# Fitting a nanobody to a molybdopterin synthase subunit

This site on the catalytic subunit of molybdopterin synthase, from Planctomycetota, mixed aromatic and aliphatic side chains with charged residues and accessible backbone groups. A binder had to cover the greasy parts without leaving polar groups buried and unpaired.

Target sequence: MNGSAPDSEPSRPQDRIDVAIEPGGLVPSDPATFQREEEAIGGECVFRGRTRPELHPEHGALLALDYESHPTLALQSLRTIATDVVTTFGLTALSIRHASGPVAIGETSVEIVAIAGHRDAAFGGCREAIDRLKRETPIWKRERWTETTTWSDAATPIESPGHEHGENP

Starting nanobody: QVQLVESGGGLVQAGGSLRLSCAASGSTFSTYSSGWYRQAPGKERELVAAITAIDGSTYYADSVKGRFTISRDNAKNTVYLQMNSLKPEDTAVYYCAAGGGAFGSSYWGQGTQVTVSS

This is the structural model for those sequences.
């Protein structure tokens, strides 16, 4: 603000949509980004999907989930979802960030922040965004495991159970 | 439990055509984004074509644009890849994928071989 009252007020986004595809595990959003909308905020819902440790009898320990997509098409899908959800639930803001490539144990693969005047809209919008994301986006994951990925230690994927073709069941 | 089964691969002369099919069992394709990947020997798996659940928007890799067409038939629960004007460099195992997102299940077929001879 430059001191002139009518022409120097910073714009406050009322229907703010942010979508992104980012390489690797996500760094959590800066909480200050959303606190600037305190006048409009009664509810804020944050969802973070993280890669959990898992043990498989044959594959060993899970190391990472590897997310494949075409960034342009994935981003278009996320933007369409975000626009529909903001409209349907009357959200003040909605942020959807999704990882690409390998996401290790404990790292975040998706973050959704839904901001609304009241908590019911924030919860509803956040839930709807993740539900649609998991069905409708062209983002696909593969699992990387210790025993199967000791593939590189074996030097040859001769009788690979489709490992050279990318997927373990 | 969802299984994806590819079919329609085979040997074809350069300039020919094939149509790959990916049929789902145990669930429906109608709400899932789908894609076709291929992997040639010694190369990384690459996305060839995709179709979104939301509005049917499509993507094609530059190497196949104008020659390949992805489509979906929700009544048959099947996604197709029509491959025209095939070239030897299209030789690969082709994989169907479905699902999406961090918490969605991702389903992959076992692949179908396409071999294009000169």
């Amino acid at each position: 603000m430059n001191g002139s009252a009518p022409d120097s007020e910073p714009s406050r986004p009322q229907d703010r949509i942010d979508v992104a595809i980012e390489p690797g595990g996500l760094v959590p959003s800066d909480p200050a980004t959303f606190q600037r909308e305190e006048e409009a905020i009664g509810g804020e819902c944050v969802f973070r999907g993280r890669t959990r440790p898992e043990l498989h009898p044959e594959h060993g320990a899970l190391l990472a989930l590897d997310y494949e997509s075409h960034p342009t098409l994935a981003l278009q899908s996320l933007r369409t979802i975000a626009t529909d959800v903001v409209t349907t639930f009357g959200l003040t803001a909605l942020s959807i960030r999704h990882a690409s490539g390998p996401v290790a144990i404990g790292e975040t693969s998706v973050e959704i922040v839904a901001i609304a005047g009241h908590r019911d809209a924030a919860f509803g919008g956040c839930r709807e965004a993740i539900d649609r994301l998991k069905r409708e986006t062209p983002i696909w994951k593969r699992e990387r495991w210790t025993e199967t990925t000791t593939w590189s230690d074996a030097a040859t994927p001769i009788e690979s159970p489709g490992h050279e073709h990318g997927e373990n069941p | 439990q969802v299984q994806l089964v590819e079919s329609g691969g085979g040997l074809v002369q350069a300039g020919g055509s094939l149509r790959l099919s990916c049929a789902a069992s145990g669930s429906t394709f109608s709400t899932y984004s789908s894609g076709w990947y291929r992997q040639a020997p010694g190369k990384e798996r690459e996305l060839v074509a995709a179709i979104t659940a939301i509005d049917g928007s499509t993507y094609y890799a530059d190497s196949v644009k104008g020659r390949f067409t992805i489509s979906r038939d929700n009544a048959k629960n099947t996604v197709y890849l029509q491959m025209n004007s095939l070239k030897p460099e299209d030789t690969a195992v082709y994989y169907c994928a479905a699902g999406g997102g961090a918490f969605g299940s991702s389903y992959w077929g076992q692949g179908t071989q396409v071999t294009v001879s000169s």

Every structure and outcome here was computed, and none was measured. Numbering ran sequentially along each chain, without an antibody scheme. Each mutant was made from the best nanobody so far, called the baseline.

## 1. Ala102Phe

Ala102 in CDR3 nestled against target Tyr67, His98, Ser109 and Val110, its backbone hydrogen-bonded to target His98 and Lys141. As I read the prediction, Ala102Phe was a large loss for binding. No reliable complex emerged, and the mutant was dropped. The recess probably lacked room for a phenyl ring.

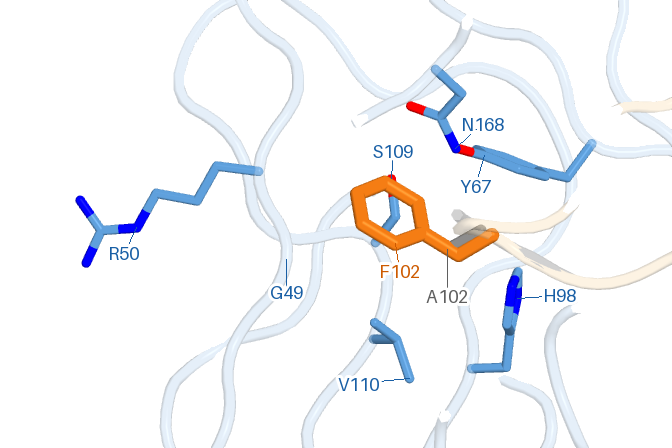
Ala102Phe (old side chain gray, new orange) is shown with target residues in blue, including Tyr67, His98 and Val110. Throughout, dashed lines are the polar contacts of just the one model drawn; the discussion ignores those that don't recur across predictions.

## 2. Ser34Ala and Gly100Asp

Ser34 in CDR1 grazed target Trp140, while Gly100 in CDR3 shared a backbone hydrogen bond with target Lys134. For this pair, the predicted consequence was weaker binding, so the baseline stood. The mutant could not be placed with confidence, leaving it unclear which substitution was responsible.

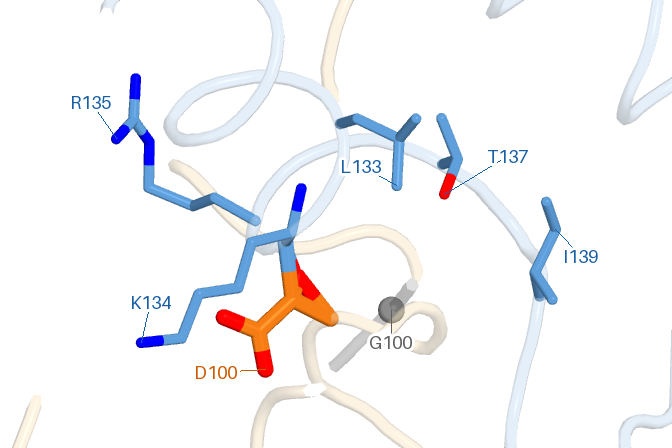
Gly100Asp is shown near target Lys134, Arg135 and Thr137.

## 3. Ser106Arg

Ser106 in CDR3 lay against target Trp140 and Lys141 and hydrogen-bonded to the latter's backbone. With Ser106Arg in place, the modelled binder fell far short of the baseline and was discarded. Its binding geometry was uncertain, but a long, positive side chain may have been unwelcome beside target Lys141.

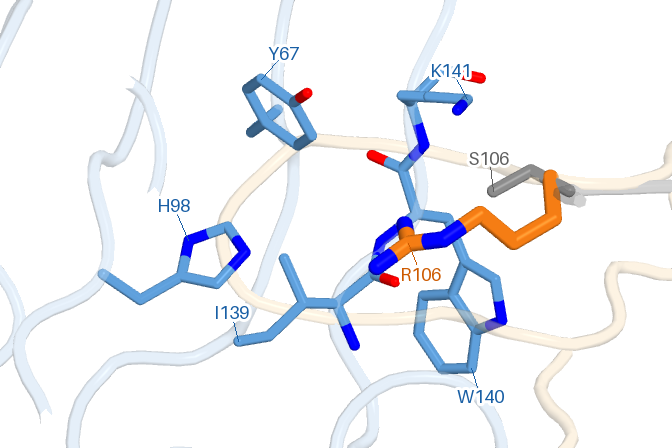
Ser106Arg is overlaid on the earlier pose, near target Trp140 and Lys141.

## 4. Ser57Gly and Ser105Asp

Ser57 in CDR2 brushed target Leu73, and Ser105 in CDR3 had no lasting partner. Introducing Ser57Gly and Ser105Asp raised predicted affinity, and both entered the baseline.

Gly57 still only brushed the leucine, whereas Asp105 met target Ala154. Binder Thr31 and Tyr32 engaged target Arg135, and binder Arg45 no longer sat near the like charge of target Arg142, although binder Ala53 and Ser106 lost some packing. The benefit may have come from this wider adjustment, and neither substitution could be credited alone.

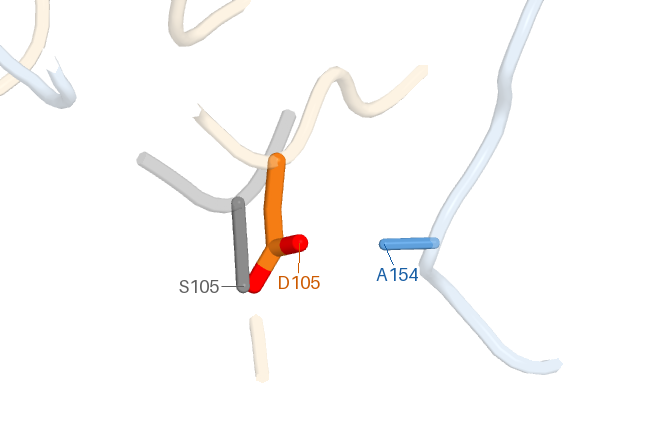
Ser105Asp is shown with target Ala154.

## 5. Ala102Gly

Binder Ala102 still sat among target Tyr67, His98, Ser109 and Val110. To my eye, Ala102Gly was a loss for predicted binding, and alanine stayed. Glycine formed a backbone hydrogen bond with target Ile139 but gave up the packing. Together with the phenylalanine result, this suggested a recess suited to a methyl group.

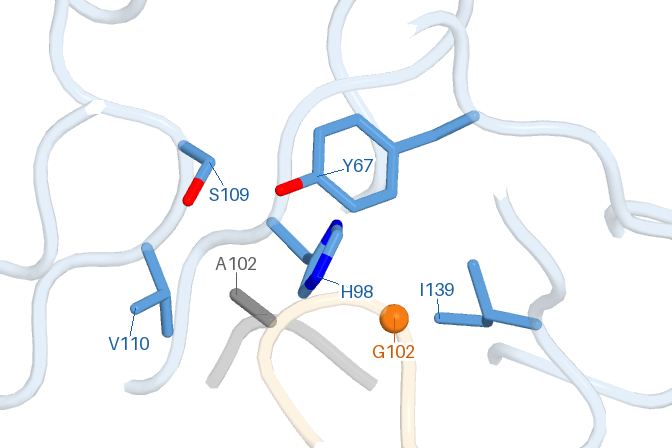
Ala102Gly is shown with target Tyr67, His98, Ser109, Val110 and Ile139.

## 6. Thr31Ser

Thr31 in CDR1 touched and hydrogen-bonded to target Arg135. For Thr31Ser, the computed result was that binding roughly held, and the baseline was unchanged. Serine only skimmed target Arg135 and Glu136, so the threonine's contacts were probably worth little.

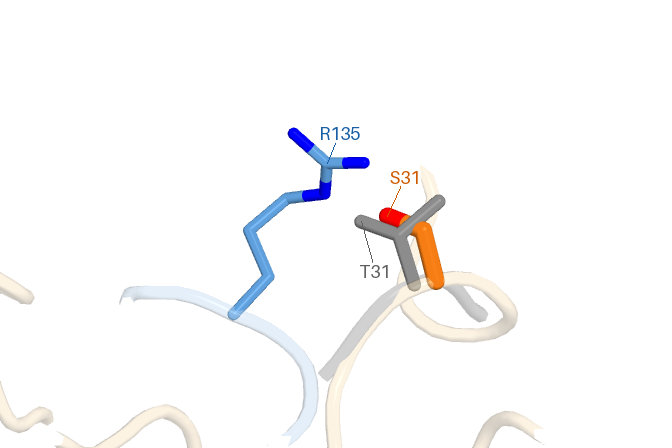
Thr31Ser is shown beside target Arg135.

## 7. Gly35Glu

Gly35 in CDR1 made glancing contact with target Trp140. Carrying Gly35Glu, the binder was predicted to underperform the baseline badly and was set aside. No dependable pose was found. Glutamate plausibly forced bulk and charge into the space beside the indole ring.

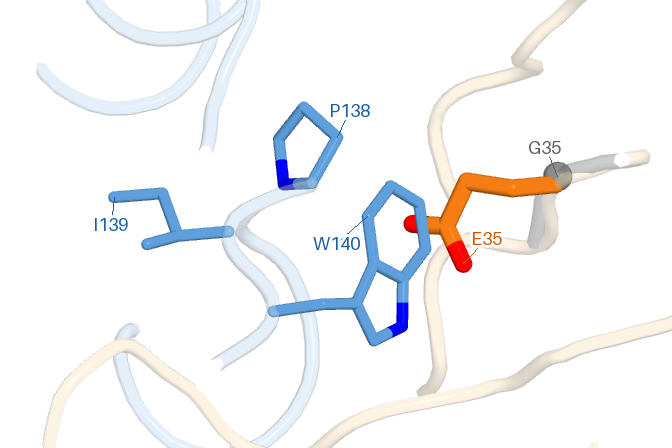
Gly35Glu is overlaid on the earlier pose, near target Pro138, Ile139 and Trp140.

## 8. Thr52Gly

Thr52 in CDR2 rested on target Leu73 and Pro138. Introducing Thr52Gly lowered expected affinity, so threonine was kept. Glycine made no persistent contact, although binder Ala53 gained packing against target Glu136. Uncovering the small hydrophobic patch was the likely cost.

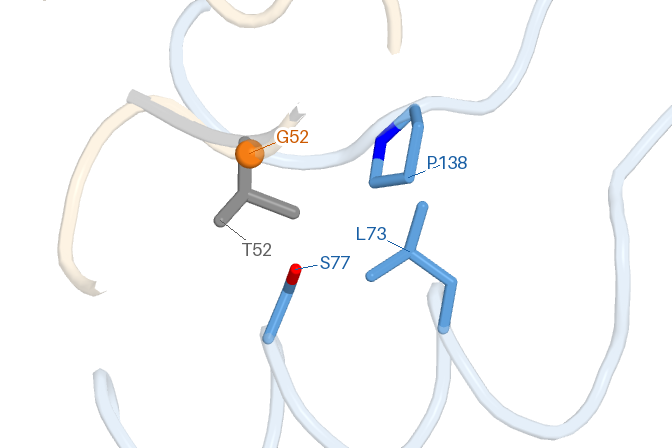
Thr52Gly is shown with target Leu73, Ser77 and Pro138.

## 9. Ala53Pro

Ala53 in CDR2 scarcely reached target Glu136. The way I saw it, Ala53Pro was a large gain for predicted binding, and it joined the baseline.

Proline pressed against that glutamate, while binder Thr31 loosened from target Arg135 and binder Ile54 from target Ile81. The ring probably supplied contact surface and, by restricting the backbone, may have held CDR2 in a useful shape.

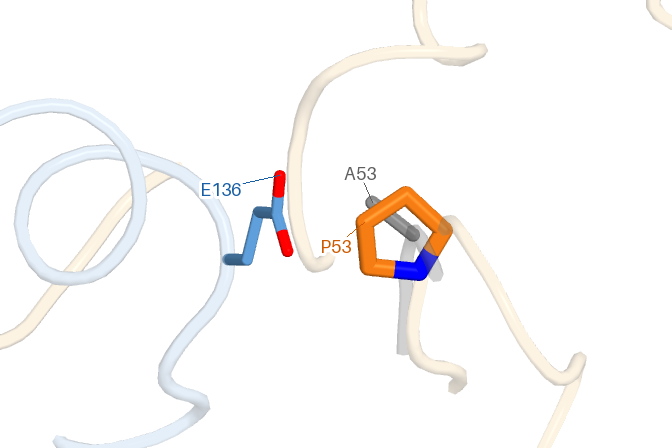
Ala53Pro is shown beside target Glu136.

## 10. Thr31Asp and Pro53Gly

Binder Thr31 now lightly touched target Arg135 and Glu136, and binder Pro53 leaned on the latter. The modelled consequence of these substitutions was much worse binding, and neither was kept.

Asp31 only grazed the arginine and Gly53 the glutamate, while binder Arg45 again approached target Arg142. Losing the proline ring was a plausible cause, but an added acid near target Glu136 could also have contributed.

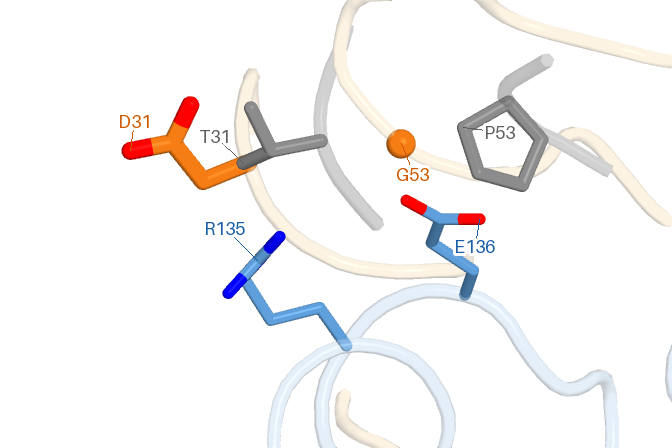
Thr31Asp and Pro53Gly are shown with target Arg135 and Glu136.

## 11. Ser34Val

Binder Ser34 lay at the fringe of target Trp140. With Ser34Val in place, the binder appeared about equal to the baseline in predicted affinity, and serine stayed. Valine was just as peripheral. This tolerance hinted, without proof, that Gly100Asp had been the costly half of mutant 2.

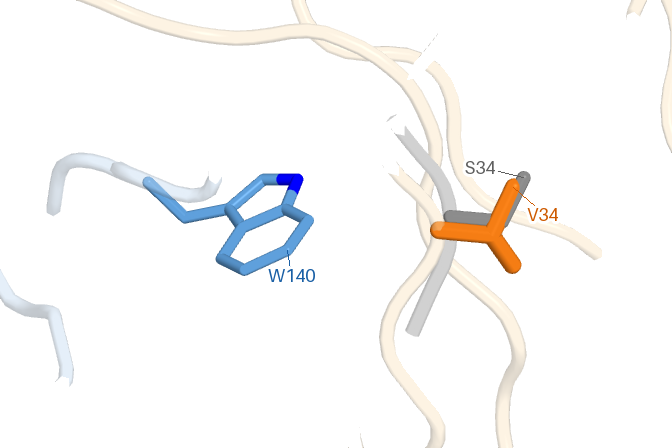
Ser34Val is shown near target Trp140.

## 12. Thr58Ala and Gly101Asp

Thr58 in CDR2 skimmed target Leu73, and Gly101 in CDR3 hydrogen-bonded backbone to backbone with target Ile139. Introducing both substitutions sharply lowered computed affinity, and the baseline stood.

Ala58 kept its faint contact, while Asp101 lost the hydrogen bond and lay against target Lys134. That made position 101 the likelier cause, though this pair could not establish it.

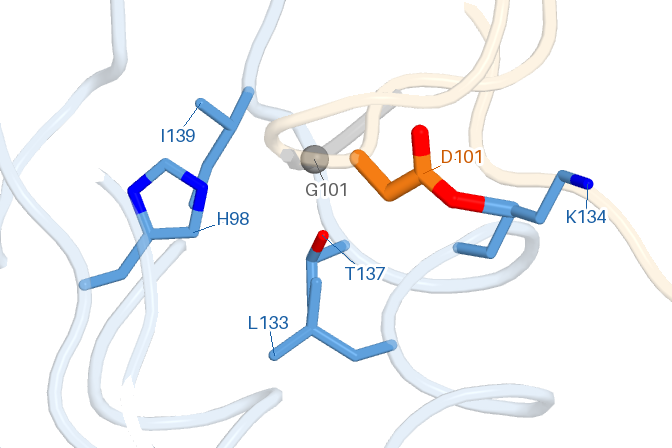
Gly101Asp is shown with target His98, Lys134 and Ile139.

## 13. Gly104Gln and Tyr107Val

In CDR3, the Gly104 backbone hydrogen-bonded to target Lys141, and Tyr107 rested on target Ala154. I read this pair as a heavy loss for predicted binding, and it went no further.

Gln104 lost the bond, Val107 had no stable contact, and binder Gly99 lost its hydrogen bond to target Trp140. The loop seemed to have shifted, through either substitution or both.

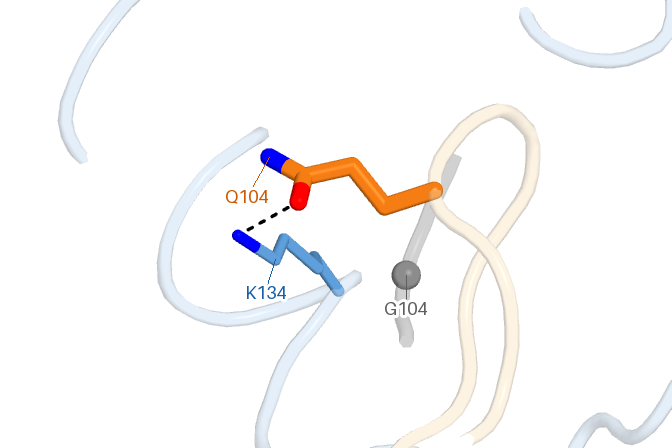
Gly104Gln is shown with target Lys134.

## 14. Gly101Asp

Binder Gly101, the backbone partner of target Ile139, was now changed alone. The predicted consequence of Gly101Asp was far weaker binding, and glycine remained.

Aspartate again traded the hydrogen bond for contact with target Lys134, so this substitution was enough to account for mutant 12. A nearby opposite charge apparently could not replace the backbone pairing.

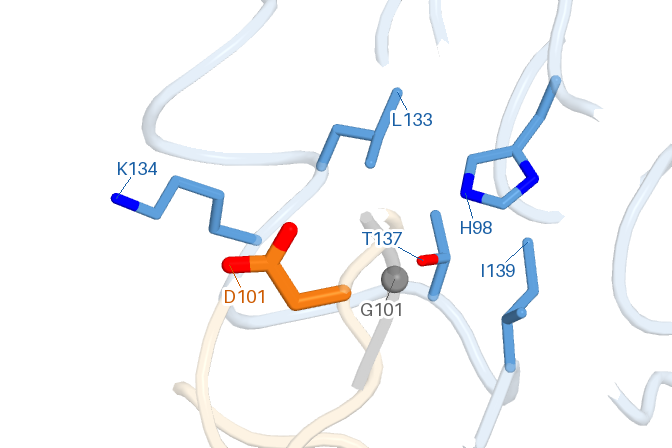
Gly101Asp is shown among target Leu133, Lys134, Thr137 and Ile139.

## 15. Gly101Met

The same glycine, bonded to target Ile139, was exchanged for an uncharged, flexible residue. With Gly101Met in place, the modelled binder trailed the baseline by a wide margin and was dropped. It had no trustworthy pose. Since two unlike side chains both failed, the position probably required glycine's small size or backbone freedom.

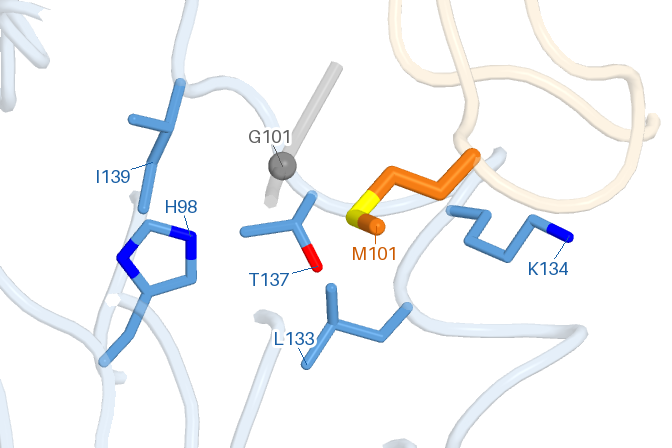
Gly101Met is overlaid on the earlier pose, near target His98, Lys134 and Ile139.

## 16. Ser106Gln

Binder Ser106 by now shared a backbone hydrogen bond with target Ala154. Introducing Ser106Gln raised predicted affinity, and the mutant became the baseline.

Glutamine kept that bond, lay against target Trp140, Lys141 and Ser152, and hydrogen-bonded to the backbones of the last two. Binder Trp108 lost its contact with target Trp140. A neutral amide can both donate and accept hydrogen bonds, which may explain why it suited a spot where the longer, charged arginine did not.

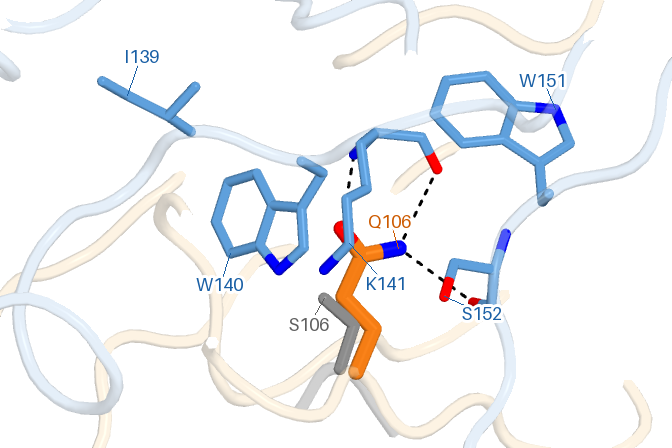
Ser106Gln is shown with target Trp140, Lys141 and Ser152.

## What the predictions favored

The best design carried Ala53Pro, Ser57Gly, Ser105Asp and Ser106Gln, and was predicted to bind far better than the start, with a confidently modelled interface.

Final nanobody: QVQLVESGGGLVQAGGSLRLSCAASGSTFSTYSSGWYRQAPGKERELVAAITPIDGGTYYADSVKGRFTISRDNAKNTVYLQMNSLKPEDTAVYYCAAGGGAFGDQYWGQGTQVTVSS

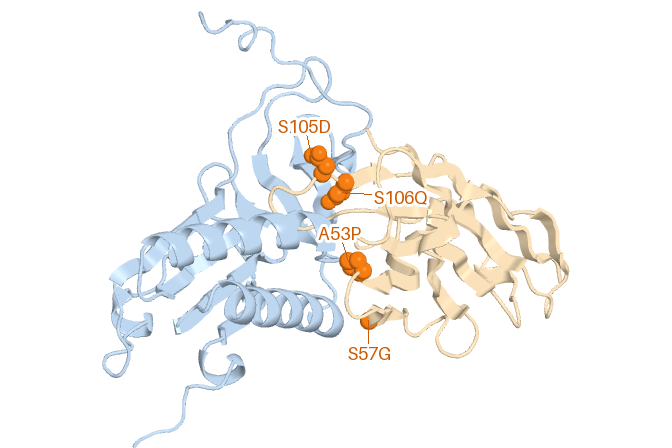
The final complex is shown with the target pale blue, the binder pale orange and the substituted side chains as orange spheres.

CDR3 carried much of the modelled interface. The predictions favored glycine at binder position 101 for backbone pairing with target Ile139, alanine at 102 for the recess by target Tyr67 and Val110, and glutamine at 106 to reach the target backbone. In CDR2 they favored threonine at 52 over target Leu73 and Pro138, and a rigid proline at 53 against target Glu136.

Binder Gly57 and Asp105 were supported only as a pair, as was keeping Gly104 and Tyr107. The binder's aromatic Tyr37, Tyr59, Phe103 and Trp108 also made contacts but were never varied, while positions 31 and 34 tolerated serine and valine respectively. The predictions argued against bulk at binder positions 101 and 102, glutamate at 35, arginine at 106, and trimming the packed side chains at 52 or 102 to glycine.